# Mutations in a minibinder against a bacterial ABC-type transport auxiliary lipoprotein

The target is a bacterial ABC-type transport auxiliary lipoprotein component domain-containing protein.

Target sequence: MSNTTRRGLLLAAAALPLTACGGLIPQAPPSNIYNLSPKTTFPDSLPRVDWQLVVEEPYAAGGLDSHKIAIYTNPYEVKYYAEARWAERAPRMVQTLLVESFENTGRIVAVGRQSVGLRSDFNLKSDLREFQAVLKEGQAAPEVIIVLQVKLIAQPRQQIVASATFERRAVAKSAGILNVVEAFDDALGKILRDTVAWAMTTAKKE

Starting binder sequence: SWDAIRNFFAHGRARGFTNREIVAELRAEAASIVVDSAEEGRLKRELLEILDEAERKLDAGDDDLDDLERKLRSVLRRLQ

A model of the two together, with the target as the first chain:
């Protein structure tokens, strides 16, 4: 009774401290998930188009190709906000918002991520070059910078028929994450408007 | 209802309405809603003020409604 029971109790006691100590291992803090908005206002002069558009997912550098919200305080080091994330990887989120913004014009019937059953007339290929907050020494609040380089690719010949680079900036009202997200929303909305209006006024089907 | 107003704000262009038609419809619909609280009344007044500014910009030939779109979205999200 004595030696066998004491061995069994020691094994049970060892298991209990390991279970209790599991709470001492740091766990990732919970993240608030943020969405950005598609553009819903456009000039009444925006042309109606009859061609079909495929919006490709933007290329993004490795530091931007994530759910994390990027901030630079040093031009060589990307950092990320703790406890805050995009709902999708940044390039996927931008793709989704571009498609929705094209739809919201009411001036293009056929836009999507992939052609269903038919080839597109144009592909919008893009490079998400900047998608971050920047906080320089001495500033109380960061500035959001978004740079999207875009190309219209005529199908089926895959010919670049136009290109542009759009840069928009917005200063956050304060350093707080909600104000930073609002600055992203402001800057991105302008990028979405610029890109959509440019594509629809520039592309001409043969 | 506020849901109907939010839906028209989001989709009015896709349904073929112009910016001026959307602003006019949002104003008419919002004005017709009977509010139940002081907070809702304050948000309704803010909404109508933003729509008045949008109309003034359109009258001046200024079709840059980006800031007003963001303000409208913010107020409409708070109206339940």
């Amino acid at each position: 009774m004595s030696n066998t029971t004491r061995r069994g109790l020691l094994l049970a006691a060892a298991a209990l401290p390991l279970t209790a100590c599991g709470g001492l291992i740091p766990q990732a803090p919970p993240s608030n998930i943020y969405n950005l908005s598609p553009k819903t206002t456009f000039p009444d002069s925006l042309p109606r188009v009859d061609w079909q558009l495929v919006v490709e997912e933007p290329y993004a550098a490795g530091g931007l190709d994530s759910h994390k919200i990027a901030i630079y305080t040093n031009p060589y080091e990307v950092k990320y906000y703790a406890e805050a994330r995009w709902a999708e990887r940044a390039p996927r989120m931008v793709q989704t918002l571009l498609v929705e913004s094209f739809e919201n014009t009411g001036r293009i019937v056929a836009v999507g991520r992939q052609s269903v059953g038919l080839r597109s007339d144009f592909n919008l290929k893009s490079d998400l070059r900047e998608f971050q907050a920047v906080l320089k020494e001495g500033q109380a609040a960061p500035e959001v910078i978004i740079v999207l380089q875009v190309k219209l690719i005529a199908q089926p010949r895959q010919q670049i028929v136009a290109s542009a680079t759009f840069e928009r900036r917005a200063v956050a009202k304060s350093a707080g994450i909600l104000n930073v997200v609002e600055a992203f929303d402001d800057a991105l909305g302008k990028i979405l408007r610029d890109t959509v209006a440019w594509a629809m006024t520039t592309a001409k089907k043969e | 209802s506020w849901d109907a107003i939010r839906n028209f704000f989001a989709h009015g262009r896709a349904r073929g309405f112009t910016n001026r038609e959307i602003v006019a419809e949002l104003r008419a619909e919002a004005a017709s809603i009977v509010v139940d609280s002081a907070e809702e009344g304050r948000l309704k007044r803010e909404l109508l003020e933003i729509l008045d500014e949008a109309e003034r910009k359109l009258d001046a030939g200024d079709d840059d409604l980006d800031d007003l779109e963001r303000k409208l979205r913010s107020v409409l999200r708070r109206l339940q």

All structures and binding outcomes here are computational predictions, not measurements.

## Binder helix 1 and the target loop

The first mutant is R13N/A14K, in binder helix 1. R13 forms a salt bridge with target D44 but lies near the like charge of target R107, while A14 only grazes target E103, N104 and G106. The mutant scores far above the start and becomes the working design. N13 rests against target F42, and K14 lies along all three grazed residues, with a backbone-to-backbone hydrogen bond to target N104. Reduced repulsion and fuller packing may both contribute.

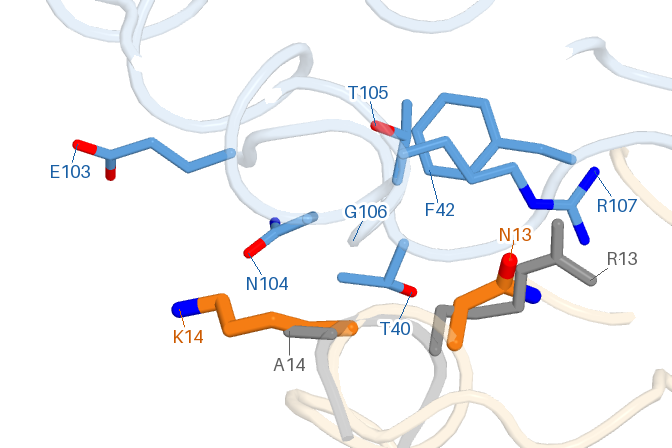
R13N/A14K near target F42, N104 and R107, with old side chains gray, new ones orange and target residues blue. The close-ups each come from a single predicted structure, whose polar contacts are dashed; a bond that most other predictions lack is treated as absent in the text.

K14N/T18H shortens that lysine and replaces a loop threonine that brushes target D44. It is expected to be a much weaker binder, and no reliable pose emerges. Lost packing around target N104 is one possible cause, the bulkier histidine another.

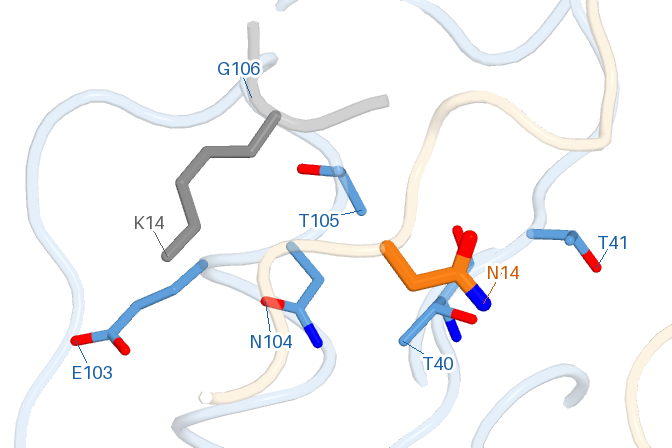
K14N overlaid on the earlier pose, near target E103, N104 and G106.

In A10L/D36Q, the helix 1 alanine lightly touches target T40 and N104, and the loop aspartate has no lasting contact. The mutant scores above the working design and replaces it. L10 merely skims target T40 and Q36 stays unengaged, so the benefit may be indirect: binder N13 now hydrogen-bonds to the target F42 backbone, and binder D66 pairs with target R193.

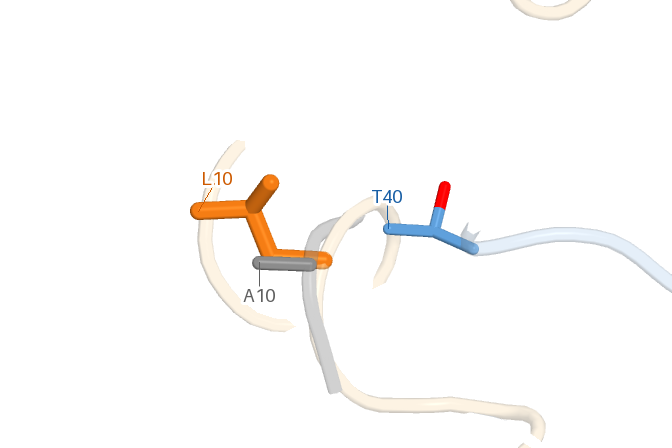
A10L beside target T40.

## Both flanks of the target loop

D67Q/R70H replaces two helix 4 residues that form salt bridges with target K190 and D186, respectively. Predicted binding is essentially unchanged, and the working design stays. Q67 hydrogen-bonds to target K190, and H70 sits against target D185 and D186. Removing the repulsion between binder D67 and target D186 may offset the lost bridges.

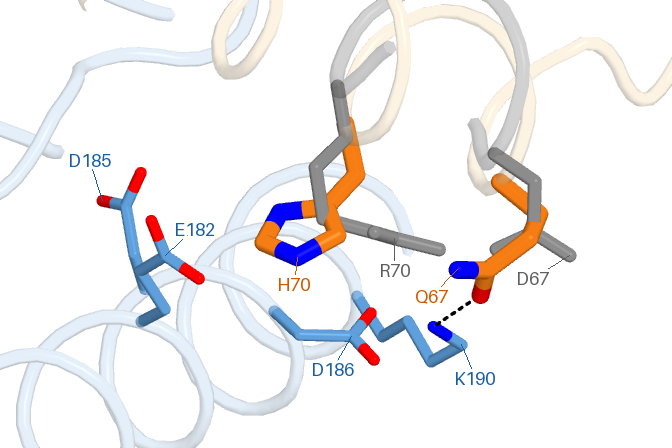
D67Q/R70H facing target D185, D186 and K190.

L10A/N19L/D66A reverts position 10 and alters two well-connected residues. N19, in helix 2, hydrogen-bonds to target D44 and the F42 backbone; D66, in helix 4, forms salt bridges with target K39 and R193. This mutant scores far below the working design and cannot be placed with confidence. Leucine and alanine side chains cannot make those polar contacts, which probably explains the drop.

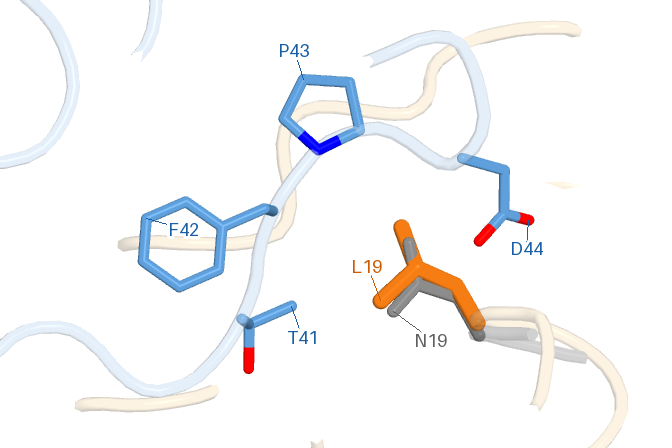
N19L overlaid on the earlier pose, near target F42 and D44.

D3E/F9I/N13Q lies within helix 1, where D3 has no stable contact, F9 grazes target T40 and N13 bonds to the target F42 backbone. A weaker binder is expected. Yet Q13 keeps that bond and packs against target T41 and F42, while the I9 backbone bonds to target T40. The contacts do not explain the loss.

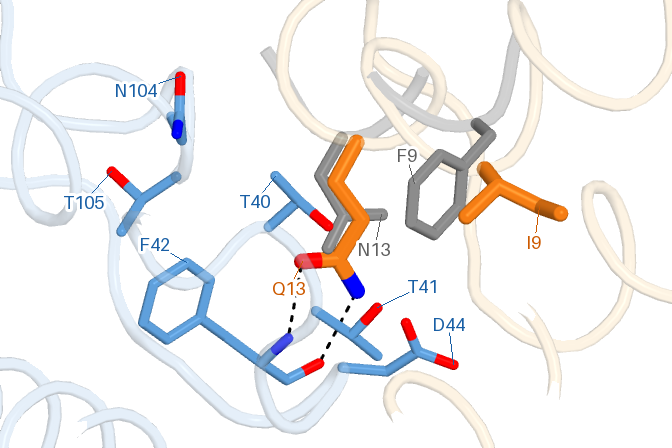
F9I/N13Q near target T40, T41 and F42.

F9Q/N13F/N19H changes the residue grazing target T40 and both asparagines that bond to the target F42 backbone. It scores far below the working design, without a dependable pose. The two rings may be too bulky here, or unable to reproduce the amide hydrogen bonds.

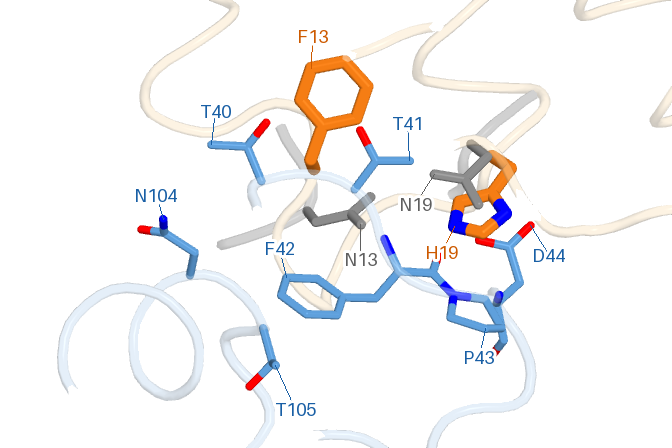
N13F/N19H overlaid on the earlier pose, near target F42, D44 and N104.

N19E/R73L again replaces the partner of target F42 and D44, along with a helix 4 arginine that touches target S37 and bonds to the P38 backbone. Binding is expected to be much weaker, and the pose is uncertain. Glutamate may be repelled by target D44, and leucine cannot supply the arginine's hydrogen bond.

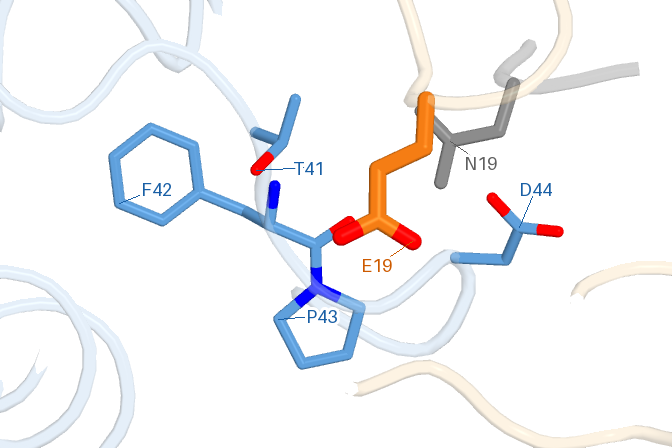
N19E beside target F42, P43 and D44.

R70S alone removes the helix 4 salt bridge to target D186. It scores level with the working design and is not kept. Serine hydrogen-bonds to the same aspartate, suggesting that this position does not need a charge.

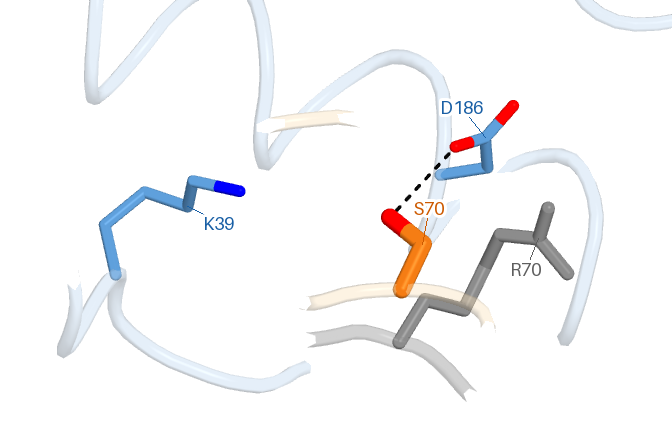
R70S with target K39 and D186.

L10A/S32R/R70S combines that mutation with changes to L10, which skims target T40, and S32, a helix 2 residue without steady contact. Again the prediction hardly moves. A10 grazes target T40 and N104, R32 finds no partner, and S70 bonds to target D186. Leucine at position 10 thus appears dispensable.

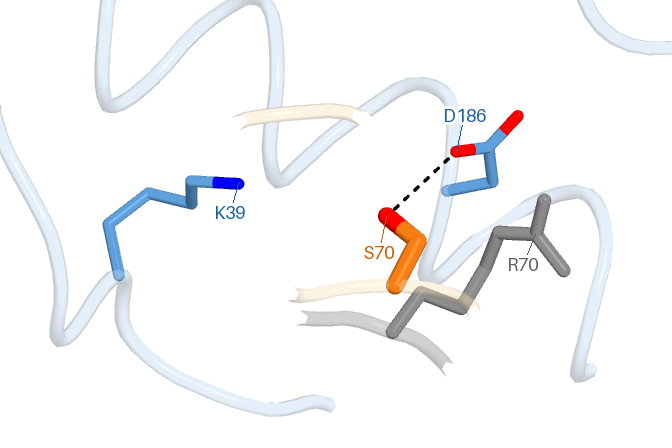
R70S in the triple mutant, near target K39 and D186.

## The rim of the interface and the scaffold behind it

F8I/N13S/R56A shortens the asparagine bonded to the target F42 backbone and changes noncontacting residues in helices 1 and 3. It is expected to be a stronger binder and becomes the working design. S13 loses that bond and only brushes the surface around target F42 and N104, while I8 and A56 remain unengaged. Binder F9 and D63 gain hydrogen bonds to target T40 and D44, respectively. A small residue may let helix 1 settle better, but those bonds also appear in mutants without improvement, and the scaffold mutations could be responsible.

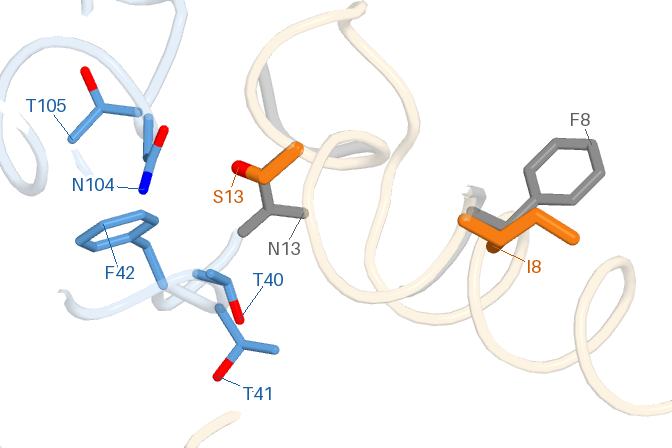
F8I/N13S with target T40, F42 and N104.

R27K/D59A alters residues in helices 2 and 3, neither in steady contact with the target. The mutant scores below the working design. No contacts change, so the interface offers no explanation.

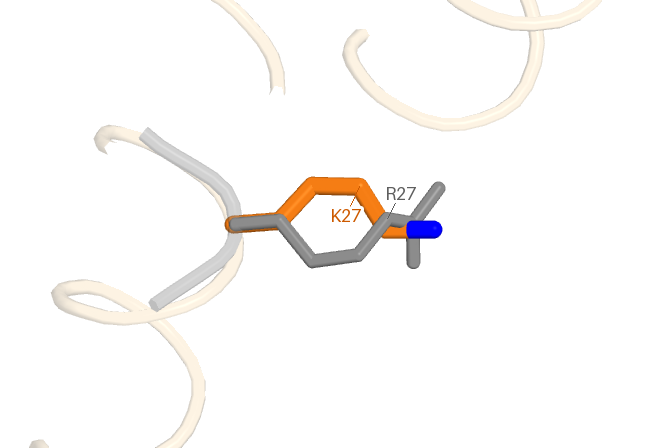
R27K, with no target residue close enough to draw.

R77I replaces a helix 4 arginine that hydrogen-bonds to target S37 and pairs with target D185. Predicted binding stays about the same, and R77 is retained. Isoleucine makes neither contact, which suggests that they add little, as is common for exposed polar pairs.

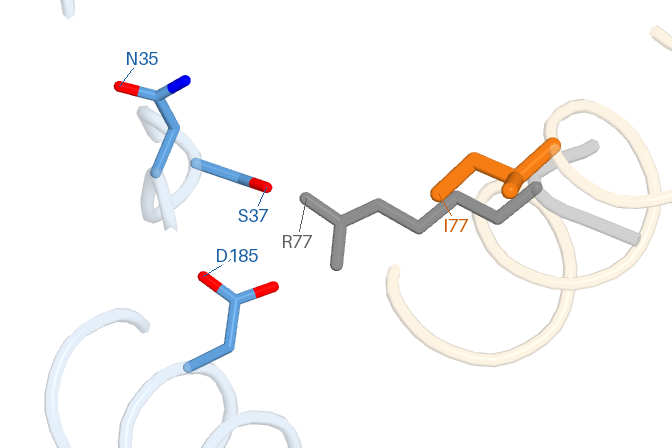
R77I near target S37 and D185.

D62S changes a binder loop residue with no persistent target contact. It scores above the working design and is carried forward. Serine also has no partner, but nearby binder L65 now rests on target T41, while binder D66 loses its packing against target R193. The loop may seat better, or carry less negative charge toward target D44.

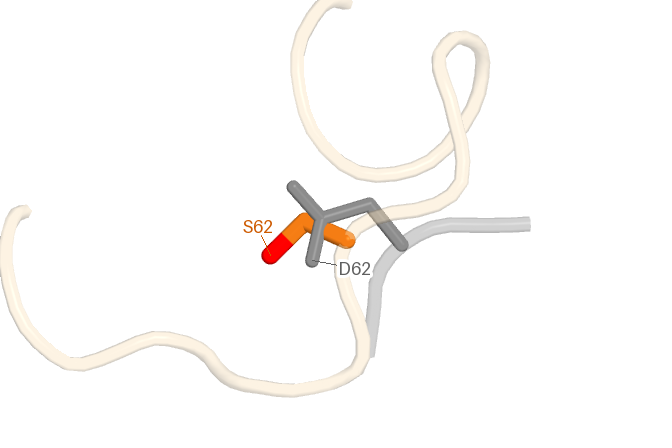
D62S, with no target residue within drawing range.

V35P puts proline in another binder loop, where valine does not engage the target. The two designs score alike, and valine stays. Proline makes no contact either, and the loop apparently tolerates its rigidity.

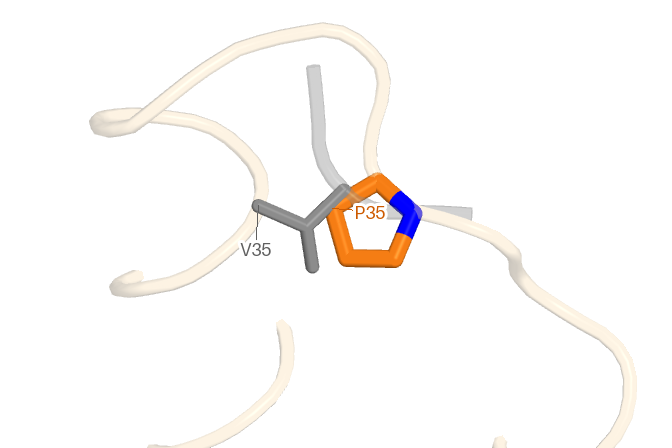
V35P, with no target residue nearby.

H11N/R45A/R70S changes noncontacting residues in helices 1 and 3, plus the arginine paired with target D186. No real change in binding is expected, and the mutant is set aside. Only S70 reaches the target, its hydrogen bond again seeming to stand in for the salt bridge.

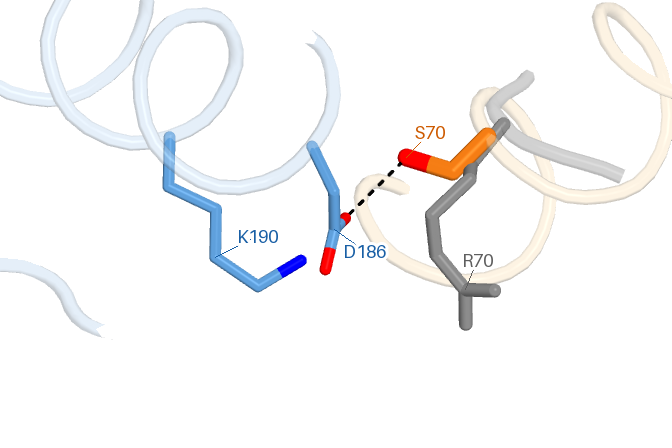
R70S beside target D186 and K190.

## Around target T40 to F42

I5V/S13N/L26S restores asparagine where serine brushes target F42 and N104, and shrinks noncontacting hydrophobic residues in helices 1 and 2. It scores far below the working design. N13 regains its bond to the target F42 backbone, while binder D63 trades target D44 for R193 and binder L65 leaves target T41. Since earlier working designs carry N13, a fold loosened by L26S or I5V is a plausible cause.

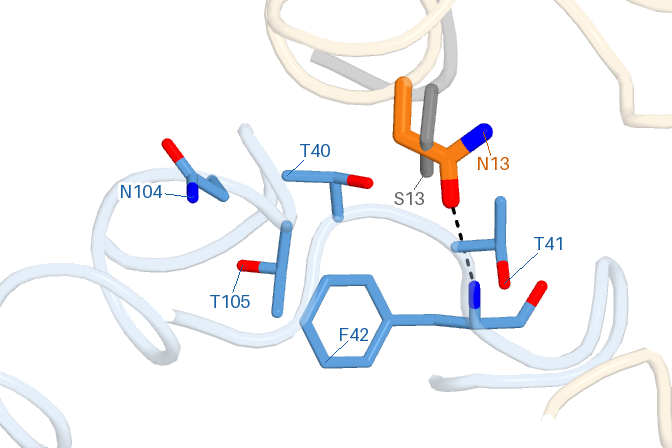
S13N near target T40, F42 and N104.

N19I/E69Q replaces the asparagine bonded to target F42 and D44, and a helix 4 glutamate that pairs with target K39 and hydrogen-bonds to the backbones and side chains of target T40 and T41. The mutant is expected to be a far weaker binder and has no trustworthy pose. Isoleucine lacks the amide and glutamine lacks the charge, so either could undo the grip on the loop.

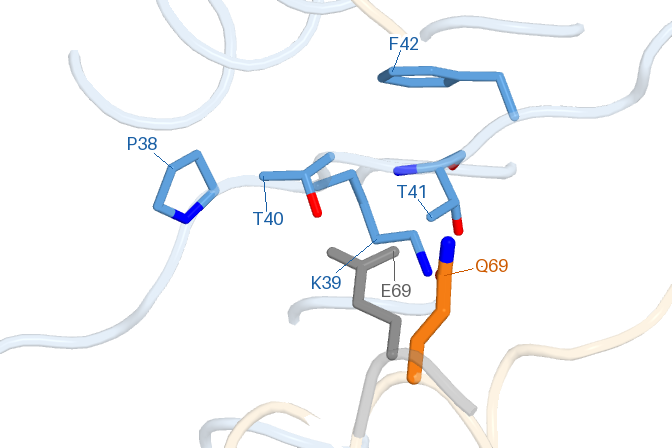
E69Q overlaid on the earlier pose, near target K39, T40 and T41.

## The interface as a whole

The best design carries F8I/A10L/R13S/A14K/D36Q/R56A/D62S. It scores far above the start, with a confidently predicted interface.

Final sequence: SWDAIRNIFLHGSKRGFTNREIVAELRAEAASIVVQSAEEGRLKRELLEILDEAEAKLDAGSDDLDDLERKLRSVLRRLQ

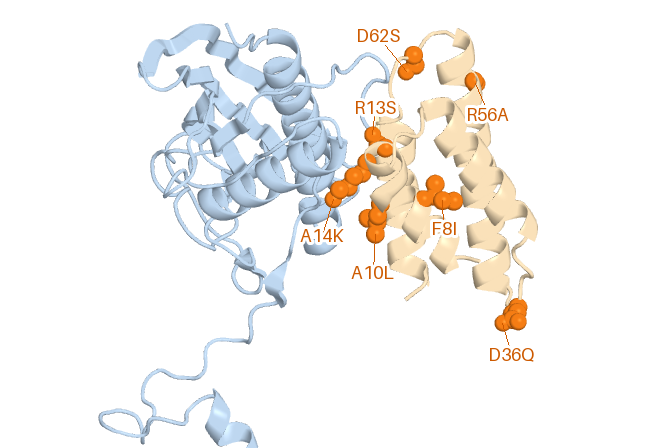
The final complex, with the target pale blue, the binder pale orange and side chains that differ from the start as orange spheres.

The predictions favor a binder that meets the target loop from S37 to S45 with well-placed polar groups. That means a short amide at binder position 19 for target F42 and D44, glutamate at 69 for target K39, T40 and T41, and aspartate at 66 for target K39 and K190. Arginine at 73 serves target S37 and P38, and the long lysine at 14 lies against target N104. Every mutant that replaces one of these residues scores far lower, although none does so in isolation.

Serine is favored at binder position 62 and, less certainly, at 13, where the bulkier arginine, glutamine and phenylalanine accompany weaker predicted binding. The salt bridges from positions 70 and 77 each appear optional. The predictions argue against hydrophobic, aromatic or acidic residues at 19, against neutralizing 66 or 69, and against polar replacement of a scaffold residue such as L26.